The target is Mini-ribonuclease 3 from Clostridia: MINVILENLGIDKLPPEQYSPLTLAYLGDCIYELYVRSYLVKDGNENVNKLHKSATTYVCCKGQAEFFRKVESLLSEKEMSVFKRGRNTKSHVPKNSEMSDYRVATGVEALFGFLYLSGEEERICELLKHIFD

The starting binder is a nanobody, numbered sequentially along its chain: QVQLQESGGGLVQAGGSLRLSCKASGIDFPIYDMTWYRQAPGKERELVALIDRHGGGFTVDSVKGRFTISRDNVQNTVYLEMNNLKPEDTAVYYCNALQRYSGLEYWGQGTQVTVSS

Predicted complex (target, then binder):
């Protein structure tokens, strides 16, 4: 499914690793949220406000940081490198220790933006299933 | 034009409570991460609390358990509920809006909070 989008749009101008970390995170935000929303609707036609509230617990910075802790040991060296680029990106937020979850979330999003542009559909699902462990 | 307007500051006795509001206009508020900062005289501006665009928030350790951040995307407003206030909480409190991926960032003018002993 992801590969159909990439083929249809002709996305092949840059190797995925050459995109900036924030561009990768921009894309990965959508991938992460799509998976969460798909999970939440799988059981039927819930009220949209309930779906939104439920999604927030997973897609917010804390939820993404919790997810990362579950999958950290499963990441390849390349995947870990992409995550670190996203986590360590220069941003306008302070480098306080309390901002750790915020920065980790950006790393998670960069990772999934990278996997998306790489056409790694099976790998995306292998990792994202752990959101709900 | 973009405006972040803080309100709710003032003078309060130690142990008291205040609720700060920051109303945003001129931005697509739901896609912004919202942050409260404070700056005491002679000190650097410091982070107090953040709430991301998804509604997940946190506060720094020095105010944990006393301050709560929340947002209302219908009213385009972020709140900082401050309880059990202490003299060291005395500062100008600033609202900040940041769009994470574009880096667009806006600041309010600040509201004074003074906690007397």
């Amino acid at each position: 499914m992801i590969n159909v989008i990439l083929e249809n749009l002709g996305i092949d101008k840059l190797p995925p690793e050459q995109y900036s970390p924030l561009t990768l995170a921009y894309l990965g935000d959508c991938i992460y949220e799509l998976y969460v929303r798909s999970y939440l609707v799988k059981d039927g036609n819930e009220n949209v406000n309930k779906l939104h509230k439920s999604a927030t617990t997973y897609v917010c910075c804390k939820g993404q940081a919790e997810f990362f802790r579950k999958v950290e040991s499963l990441l390849s060296e390349k995947e870990m490198s992409v995550f670190k680029r996203g986590r360590n990106t220069k941003s306008h937020v302070p480098k306080n220790s309390e901002m750790s979850d915020y920065r980790v979330a950006t790393g998670v999003e960069a990772l999934f933006g990278f996997l998306y542009l790489s056409g790694e559909e099976e790998r995306i699902c292998e990792l994202l299933k752990h959101i709900f462990d | 034009q973009v405006q972040l307007q803080e309100s709710g500051g003032g003078l309060v006795q130690a142990g008291g409570s205040l609720r700060l509001s920051c109303k945003a206009s001129g931005i697509d508020f739901p896609i912004y991460d919202m942050t409260w900062y404070r700056q005491a005289p002679g000190k650097e501006r410091e982070l107090v609390a953040l709430i991301d665009r998804h509604g997940g928030g946190f506060t720094v350790d020095s105010v944990k358990g006393r301050f709560t951040i929340s947002r209302d995307n219908v009213q385009n407003t972020v709140y900082l509920e401050m309880n059990n206030l202490k003299p060291e909480d005395t500062a100008v409190y600033y609202c900040n809006a940041l769009q994470r991926y574009s880096g667009l960032e806006y600041w309010g003018q600040g509201t004074q909070v003074t906690v007397s002993s």

All structures and effects on binding described here are computed, not measured.

## Mutant 1: leucine at 103

The predicted affinity of the G103L mutant is about the same as that of the baseline, the starting nanobody. Gly103, in the binder's CDR3, only grazes the target's His92, whereas leucine reaches the target's Leu22 and Ser91. There is evidently room for a side chain, but the added contact brings no clear benefit, and glycine stays.

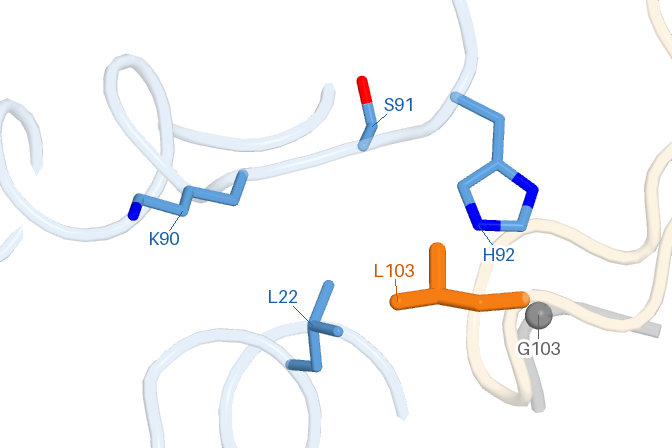
G103L beside target Leu22, Ser91 and His92, with the old side chain gray, the new one orange and the target's residues blue. Each close-up shows one of several predicted models, with close polar atoms joined by dashes; the description keeps to bonds found in a majority of the models.

## Mutant 2: isoleucine at 50

L50I is predicted to hurt binding. The binder's Leu50, in CDR2, rests against the target's Met99 and Tyr102, and isoleucine touches the same pair, so the contacts do not explain the loss. Branching closer to the backbone may make isoleucine a poorer fit for this hydrophobic patch. Leucine is kept.

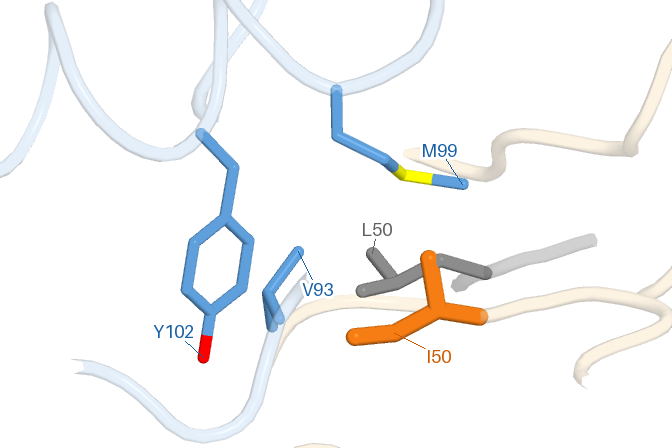
L50I with target Val93, Met99 and Tyr102.

## Mutant 3: swaps at 34, 52, 100 and 105

The computed outcome of M34F, D52E, R100K and E105D together is a gain in binding. Position 34, in CDR1, makes no lasting target contact with either side chain. In CDR2, Glu52 does what aspartate did, lying against the target's Cys60 and Cys61 and hydrogen bonding to the Cys61 backbone. In CDR3, Asp105 likewise preserves the packing and hydrogen bond with the target's His92. Lys100 keeps arginine's salt bridge to the target's Glu109 and its contact with Tyr102, but trades a hydrogen bond to Tyr102 for one to Thr106, against which it also packs.

Nearby, the binder's Phe58 gains contact with the target's Cys61, the Gly103 backbone forms a hydrogen bond to His92, and Leu98 shifts from His92 to Tyr102. Adjusting side-chain reach while conserving charge may let the loops settle better, though no single swap can take the credit. All four enter the new baseline.

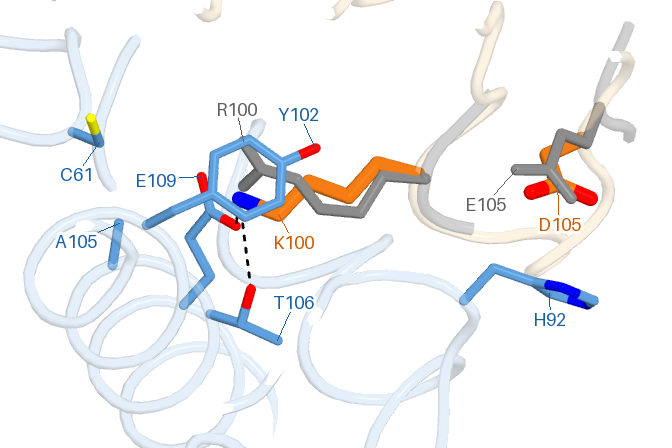
R100K and E105D with target His92, Tyr102, Thr106 and Glu109.

## Mutant 4: proline at 98

Predicted binding worsens with L98P. The binder's Leu98, in CDR3, leans on the target's Tyr102, while proline merely brushes His92. A new salt bridge between the binder's Arg53 and the target's Glu33 does not compensate. Proline has less reach and constrains the backbone, either of which could be responsible. The baseline is unchanged.

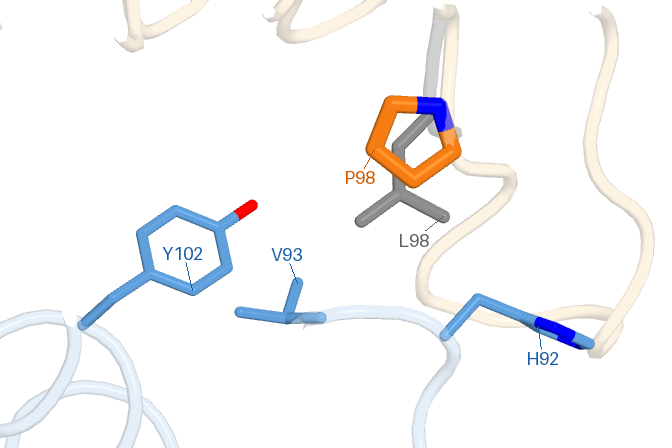
L98P with target His92, Val93 and Tyr102.

## Mutant 5: serine at 101

Incorporating Y101S is expected to reduce affinity. The binder's Tyr101 extends from CDR3 across the target's helical residues Ala25, Tyr26 and Asp29, and hydrogen bonds to Glu109. Serine retains only the Tyr26 contact. It too has a hydroxyl, but apparently needs tyrosine's ring to cover the surface and carry that group to the glutamate. Tyrosine remains.

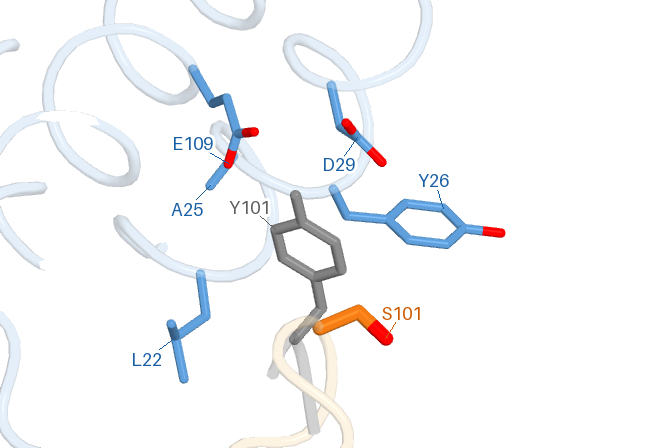
Y101S with target Ala25, Tyr26, Asp29 and Glu109.

## Mutant 6: swaps at 50, 58, 101 and 105

Modelled binding by the mutant carrying L50D, F58Y, Y101F and D105G falls far behind the baseline, and none of the swaps is retained. No reliable complex emerges, so only the old contacts can guide interpretation. Asp50 would put a charge against the target's Met99 and Tyr102, and Tyr58 adds a hydroxyl to a ring lying on Cys61, Glu98 and Met99. Phe101 and Gly105 lack the groups that hydrogen bond to the target's Glu109 and His92.

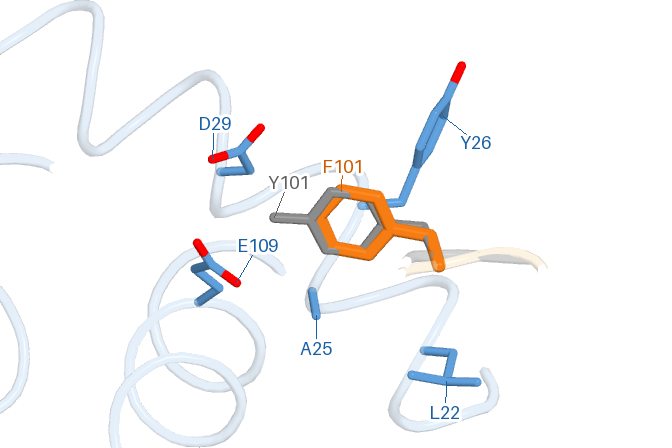
Y101F with target Ala25, Tyr26, Asp29 and Glu109.

## Mutant 7: isoleucine at 52

The E52I mutant appears to have far lower predicted affinity than the baseline, and its position on the target becomes uncertain. The binder's Glu52, like the aspartate before it, hydrogen bonds to the backbone of the target's Cys61. An isoleucine side chain cannot accept such a bond. Since this swap stands alone, it suggests that the site needs a polar partner, despite the hydrophobic character of Cys60 and Cys61. Glutamate stays.

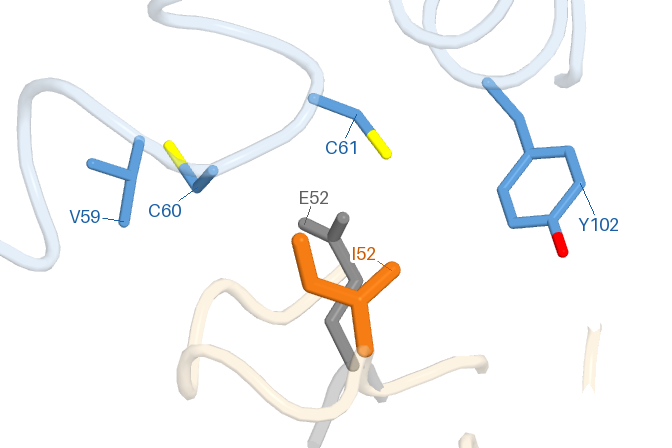
E52I with target Val59, Cys60, Cys61 and Tyr102.

## Mutant 8: tyrosine at 56

G56Y is predicted to help binding. The binder's Gly56, in CDR2, makes only glancing contact with the target's Thr56 and Cys60. Tyrosine spreads over Cys60, Cys61 and Lys62, plausibly burying surface that glycine left open, as an aromatic ring suits both sulfur atoms and the aliphatic stem of lysine. The gain comes even though the binder's Leu98 loosens from the target's Tyr102 and Lys100 no longer packs against Thr106. This mutant becomes the baseline.

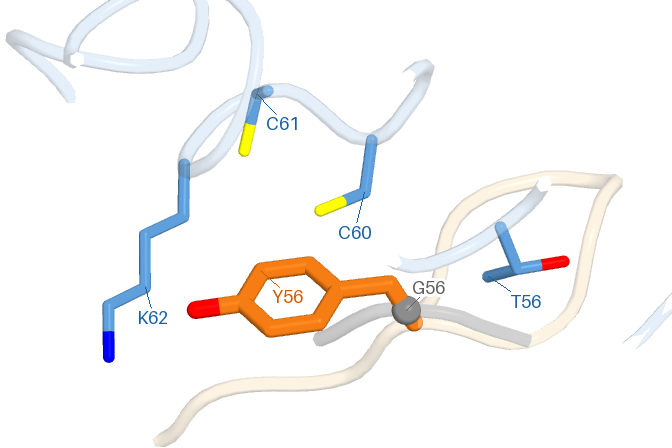
G56Y with target Thr56, Cys60, Cys61 and Lys62.

## Mutant 9: swaps at 53, 54, 56 and 98

The predicted result of R53Y, H54F, Y56P and L98F is a large loss of binding, with no dependable docking arrangement. Tyr53 cannot reproduce arginine's salt bridge to the target's Asp29, and Pro56 removes the newly added ring. Phe54 replaces a histidine that touches the target's Val59 and Cys60 and bonds through its backbone to His52, while Phe98 enlarges a residue now only lightly engaged. The individual effects cannot be separated, and the baseline stands.

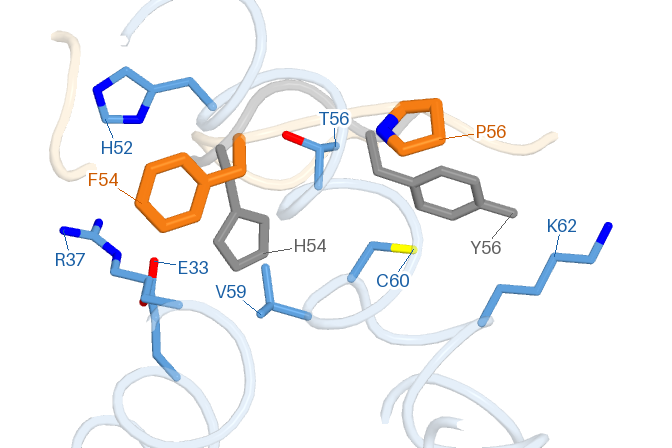
H54F and Y56P with target His52, Thr56, Val59, Cys60 and Lys62.

## Mutant 10: swaps at 33, 53, 56 and 101

Computed binding worsens sharply with D33N, R53Y, Y56F and Y101V, and the model cannot place this mutant with confidence. The binder's Asp33, in CDR1, touches and hydrogen bonds to the target's Tyr102, and neutral asparagine may be a weaker acceptor. Phe56 keeps its ring, but Tyr53 gives up the charge facing the target's Asp29, and Val101 cannot bond to Glu109. Several polar links are thus at risk together. The set is dropped.

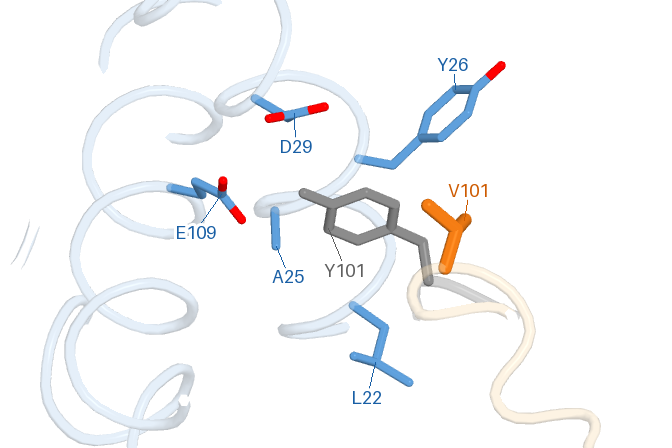
Y101V with target Ala25, Tyr26, Asp29 and Glu109.

## Mutant 11: swaps at 50, 52, 58 and 100

Introducing L50H, E52Y, F58L and K100L is expected to reduce affinity greatly, and yields no trustworthy structure. His50 and Leu58 alter two hydrophobic residues that meet the target's Met99, and Tyr52 replaces the carboxylate at the Cys61 backbone. Leu100 can form neither lysine's salt bridge to the target's Glu109 nor its hydrogen bond to Thr106. Any of these could contribute, and none is adopted.

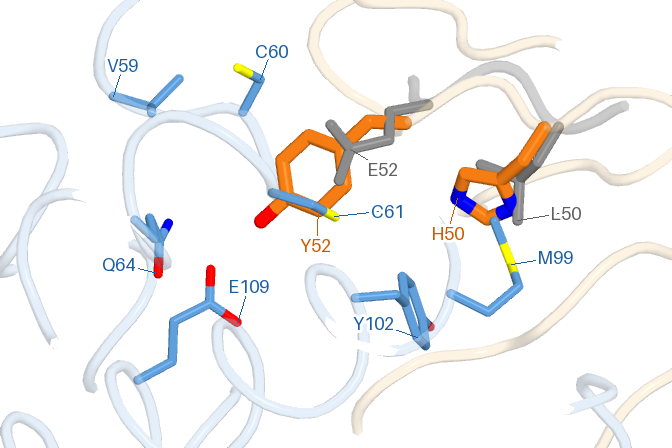
E52Y and L50H with target Cys60, Cys61, Met99 and Tyr102.

## Mutant 12: swaps at 33, 52, 56 and 58

Predicted binding by the mutant with D33E, E52F, Y56H and F58W trails the baseline by a wide margin, and its binding mode is unresolved. Three swaps change binder residues that surround the target's Cys61, while Glu33 lengthens the side chain bonded to Tyr102. Phe52, like isoleucine earlier, offers no side-chain acceptor, which makes it a likely contributor. Crowding by Trp58 or the smaller ring of His56 may also matter. The baseline is retained.

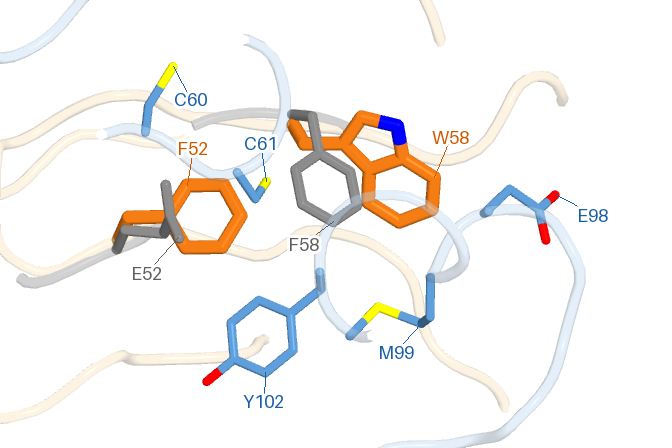
F58W and E52F, laid onto the earlier design's pose, with target Cys60, Cys61, Glu98, Met99 and Tyr102.

## Mutant 13: swaps at 33, 56, 101 and 103

With D33L, Y56R, Y101S and G103S, affinity seems in the model to be much lower than the baseline's, and no convincing complex forms. Leu33 cannot hydrogen bond to the target's Tyr102, and Arg56 would bring positive charge near Lys62. Ser101 is already unfavorable alone, and Ser103 could disturb the backbone that bonds to the target's His92. These explanations remain conjectures, and the swaps are discarded.

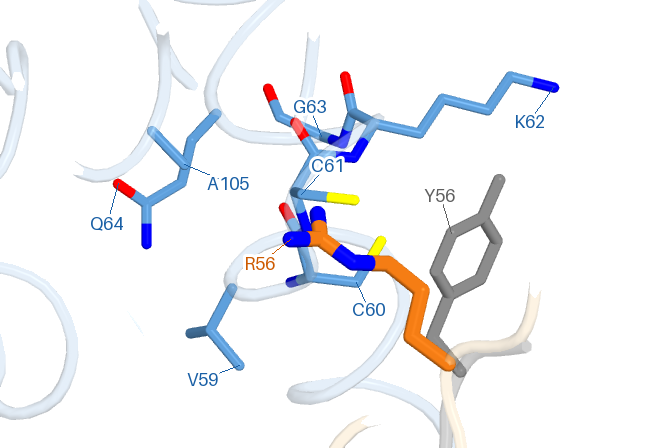
Y56R, laid onto the earlier design's pose, with target Cys60, Cys61 and Lys62.

## Mutant 14: swaps at 50, 56, 101 and 105

Together, L50I, Y56F, Y101S and D105T are predicted to hurt binding severely, leaving the nanobody's placement in doubt. Ile50 and Ser101 each lower predicted binding on their own, so their costs may accumulate. Whether the binder also misses the hydroxyl of Tyr56, or the charge of Asp105 beside the target's His92, cannot be told. Nothing is carried forward.

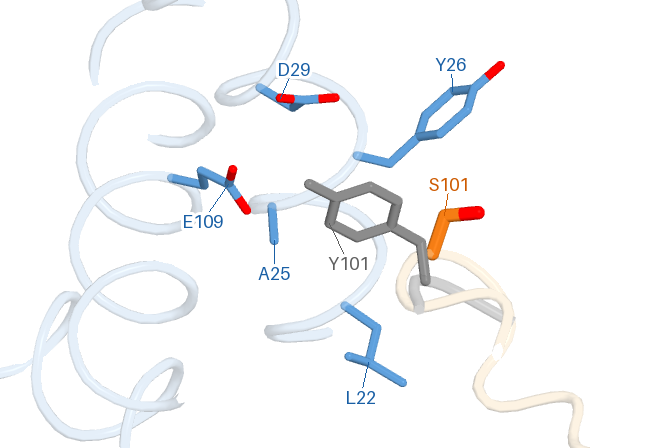
Y101S with target Ala25, Tyr26, Asp29 and Glu109.

## Mutant 15: swaps at 52, 101, 103 and 105

The modelled outcome of E52D, Y101W, G103K and D105T is a large loss of binding, although here the contacts can be read. Asp52 keeps the bond to the target's Cys61 backbone but loses touch with Cys60. Trp101 still covers the target's Ala25, Tyr26 and Asp29, but bonds to the Ala25 backbone instead of Glu109. Lys103 reaches the target's Leu22, and neither it nor Thr105 hydrogen bonds to His92, though Thr105 still touches that residue.

Elsewhere, the binder's Tyr37 leaves the target's Pro94, while Leu50 and Phe58 pick up the target's Val93 and Asp101, respectively. The new contacts seem a poor exchange for the lost hydrogen bonds, and the baseline holds.

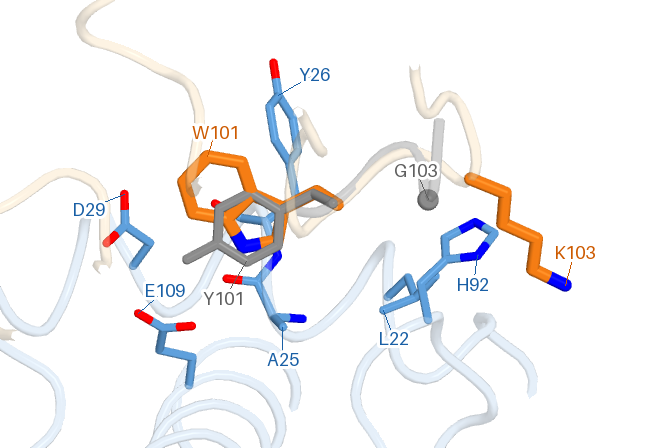
Y101W and G103K with target Leu22, Ala25, Tyr26, Asp29, His92 and Glu109.

## Mutant 16: swaps at 33, 52, 53 and 103

Predicted binding deteriorates steeply with D33Y, E52D, R53N and G103S, and no well-defined pose is found. Asp52 is compatible with the starting interface, and Ser103 is a small change beside the target's His92. Suspicion therefore leans toward bulky Tyr33 against the target's Tyr102, and toward Asn53, which cannot form a salt bridge with Asp29. Neither is tested alone, and all four swaps are set aside.

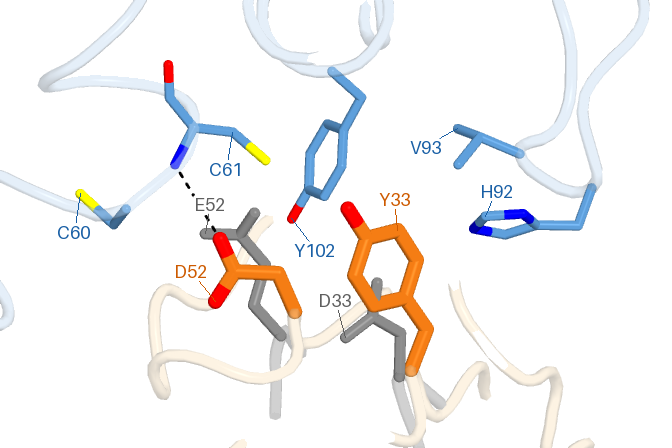
E52D and D33Y with target Cys60, Cys61, His92, Val93 and Tyr102.

## Mutant 17: valine at 101

Incorporating Y101V lowers the expected affinity. Like serine, valine touches only the target's Tyr26, giving up Ala25, Asp29 and the hydrogen bond to Glu109. The binder's Lys100 regains its packing against the target's Thr106, but this is not enough. A small polar and a small hydrophobic residue thus fall short in the same way, suggesting that reach matters here. Tyr101 is kept.

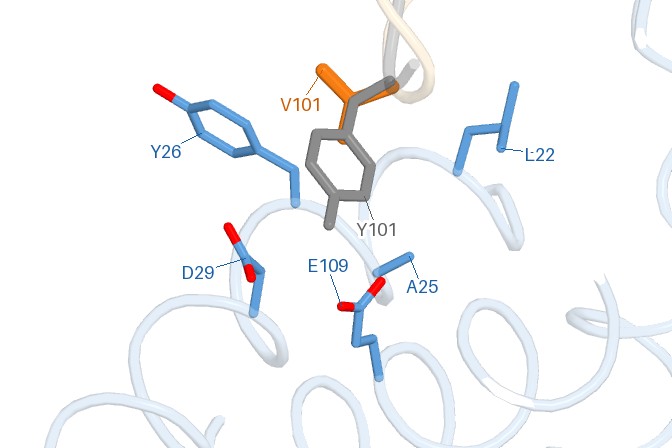
Y101V with target Ala25, Tyr26, Asp29 and Glu109.

## Mutant 18: swaps at 50, 56, 100 and 103

Computed binding by the mutant combining L50P, Y56R, K100R and G103A lies far below the baseline's, and the predicted complex is too uncertain to interpret. Pro50 may distort the strand that presents leucine to the target's Met99 and Tyr102, and Arg56 again replaces the ring beside Lys62. Arg100 pairs with the target's Glu109 in the starting design, so it is a less obvious cause, and the effect of Ala103 is unknown. The swaps are rejected.

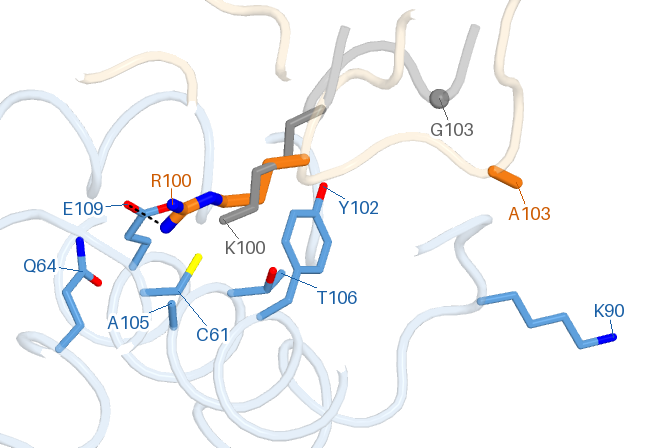
K100R and G103A with target Tyr102, Ala105, Thr106 and Glu109.

## What the predictions favor

The best design is mutant 8, which carries M34F, D52E, G56Y, R100K and E105D. It is predicted to bind far better than the starting nanobody, with a confidently modelled interface.

Its sequence is: QVQLQESGGGLVQAGGSLRLSCKASGIDFPIYDFTWYRQAPGKERELVALIERHGYGFTVDSVKGRFTISRDNVQNTVYLEMNNLKPEDTAVYYCNALQKYSGLDYWGQGTQVTVSS

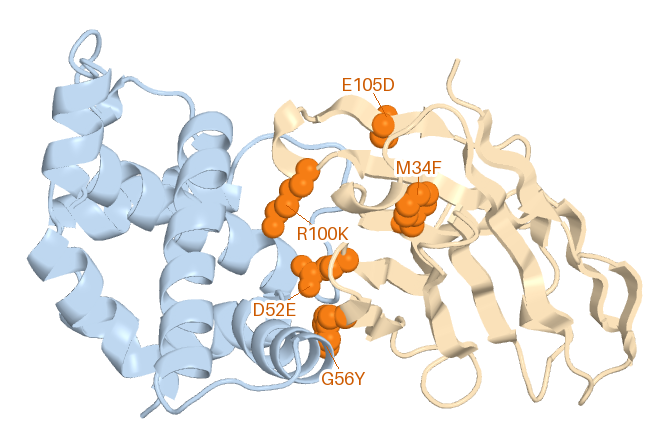
The final complex, with the target pale blue, the binder pale orange and the side chains that differ from the start as orange spheres.

In CDR2, the predictions favor an acidic residue at binder position 52 for the target's Cys61 backbone, and tyrosine at 56 to cover Cys60, Cys61 and Lys62. Leucine is preferred to isoleucine at 50, where it joins the binder's Phe58 and framework Leu47 around the target's Met99. In CDR3, they favor tyrosine at 101, which combines broad packing with a hydrogen bond to the target's Glu109.

Other preferences rest on contacts and combined swaps, and are less certain. They include positive side chains at binder positions 53 and 100, facing the target's Asp29 and Glu109, and an acceptor at 33 for the target's Tyr102. The target's His92 is held by an acidic residue at 105 and the backbone of the binder's Gly103.

The predictions argue against a hydrophobic residue at 52, a small one at 101 and proline at 98, and extra bulk at 103 shows no advantage. Above all, they favor preserving the binder's charges and hydrogen-bonding groups while filling open surface beside them.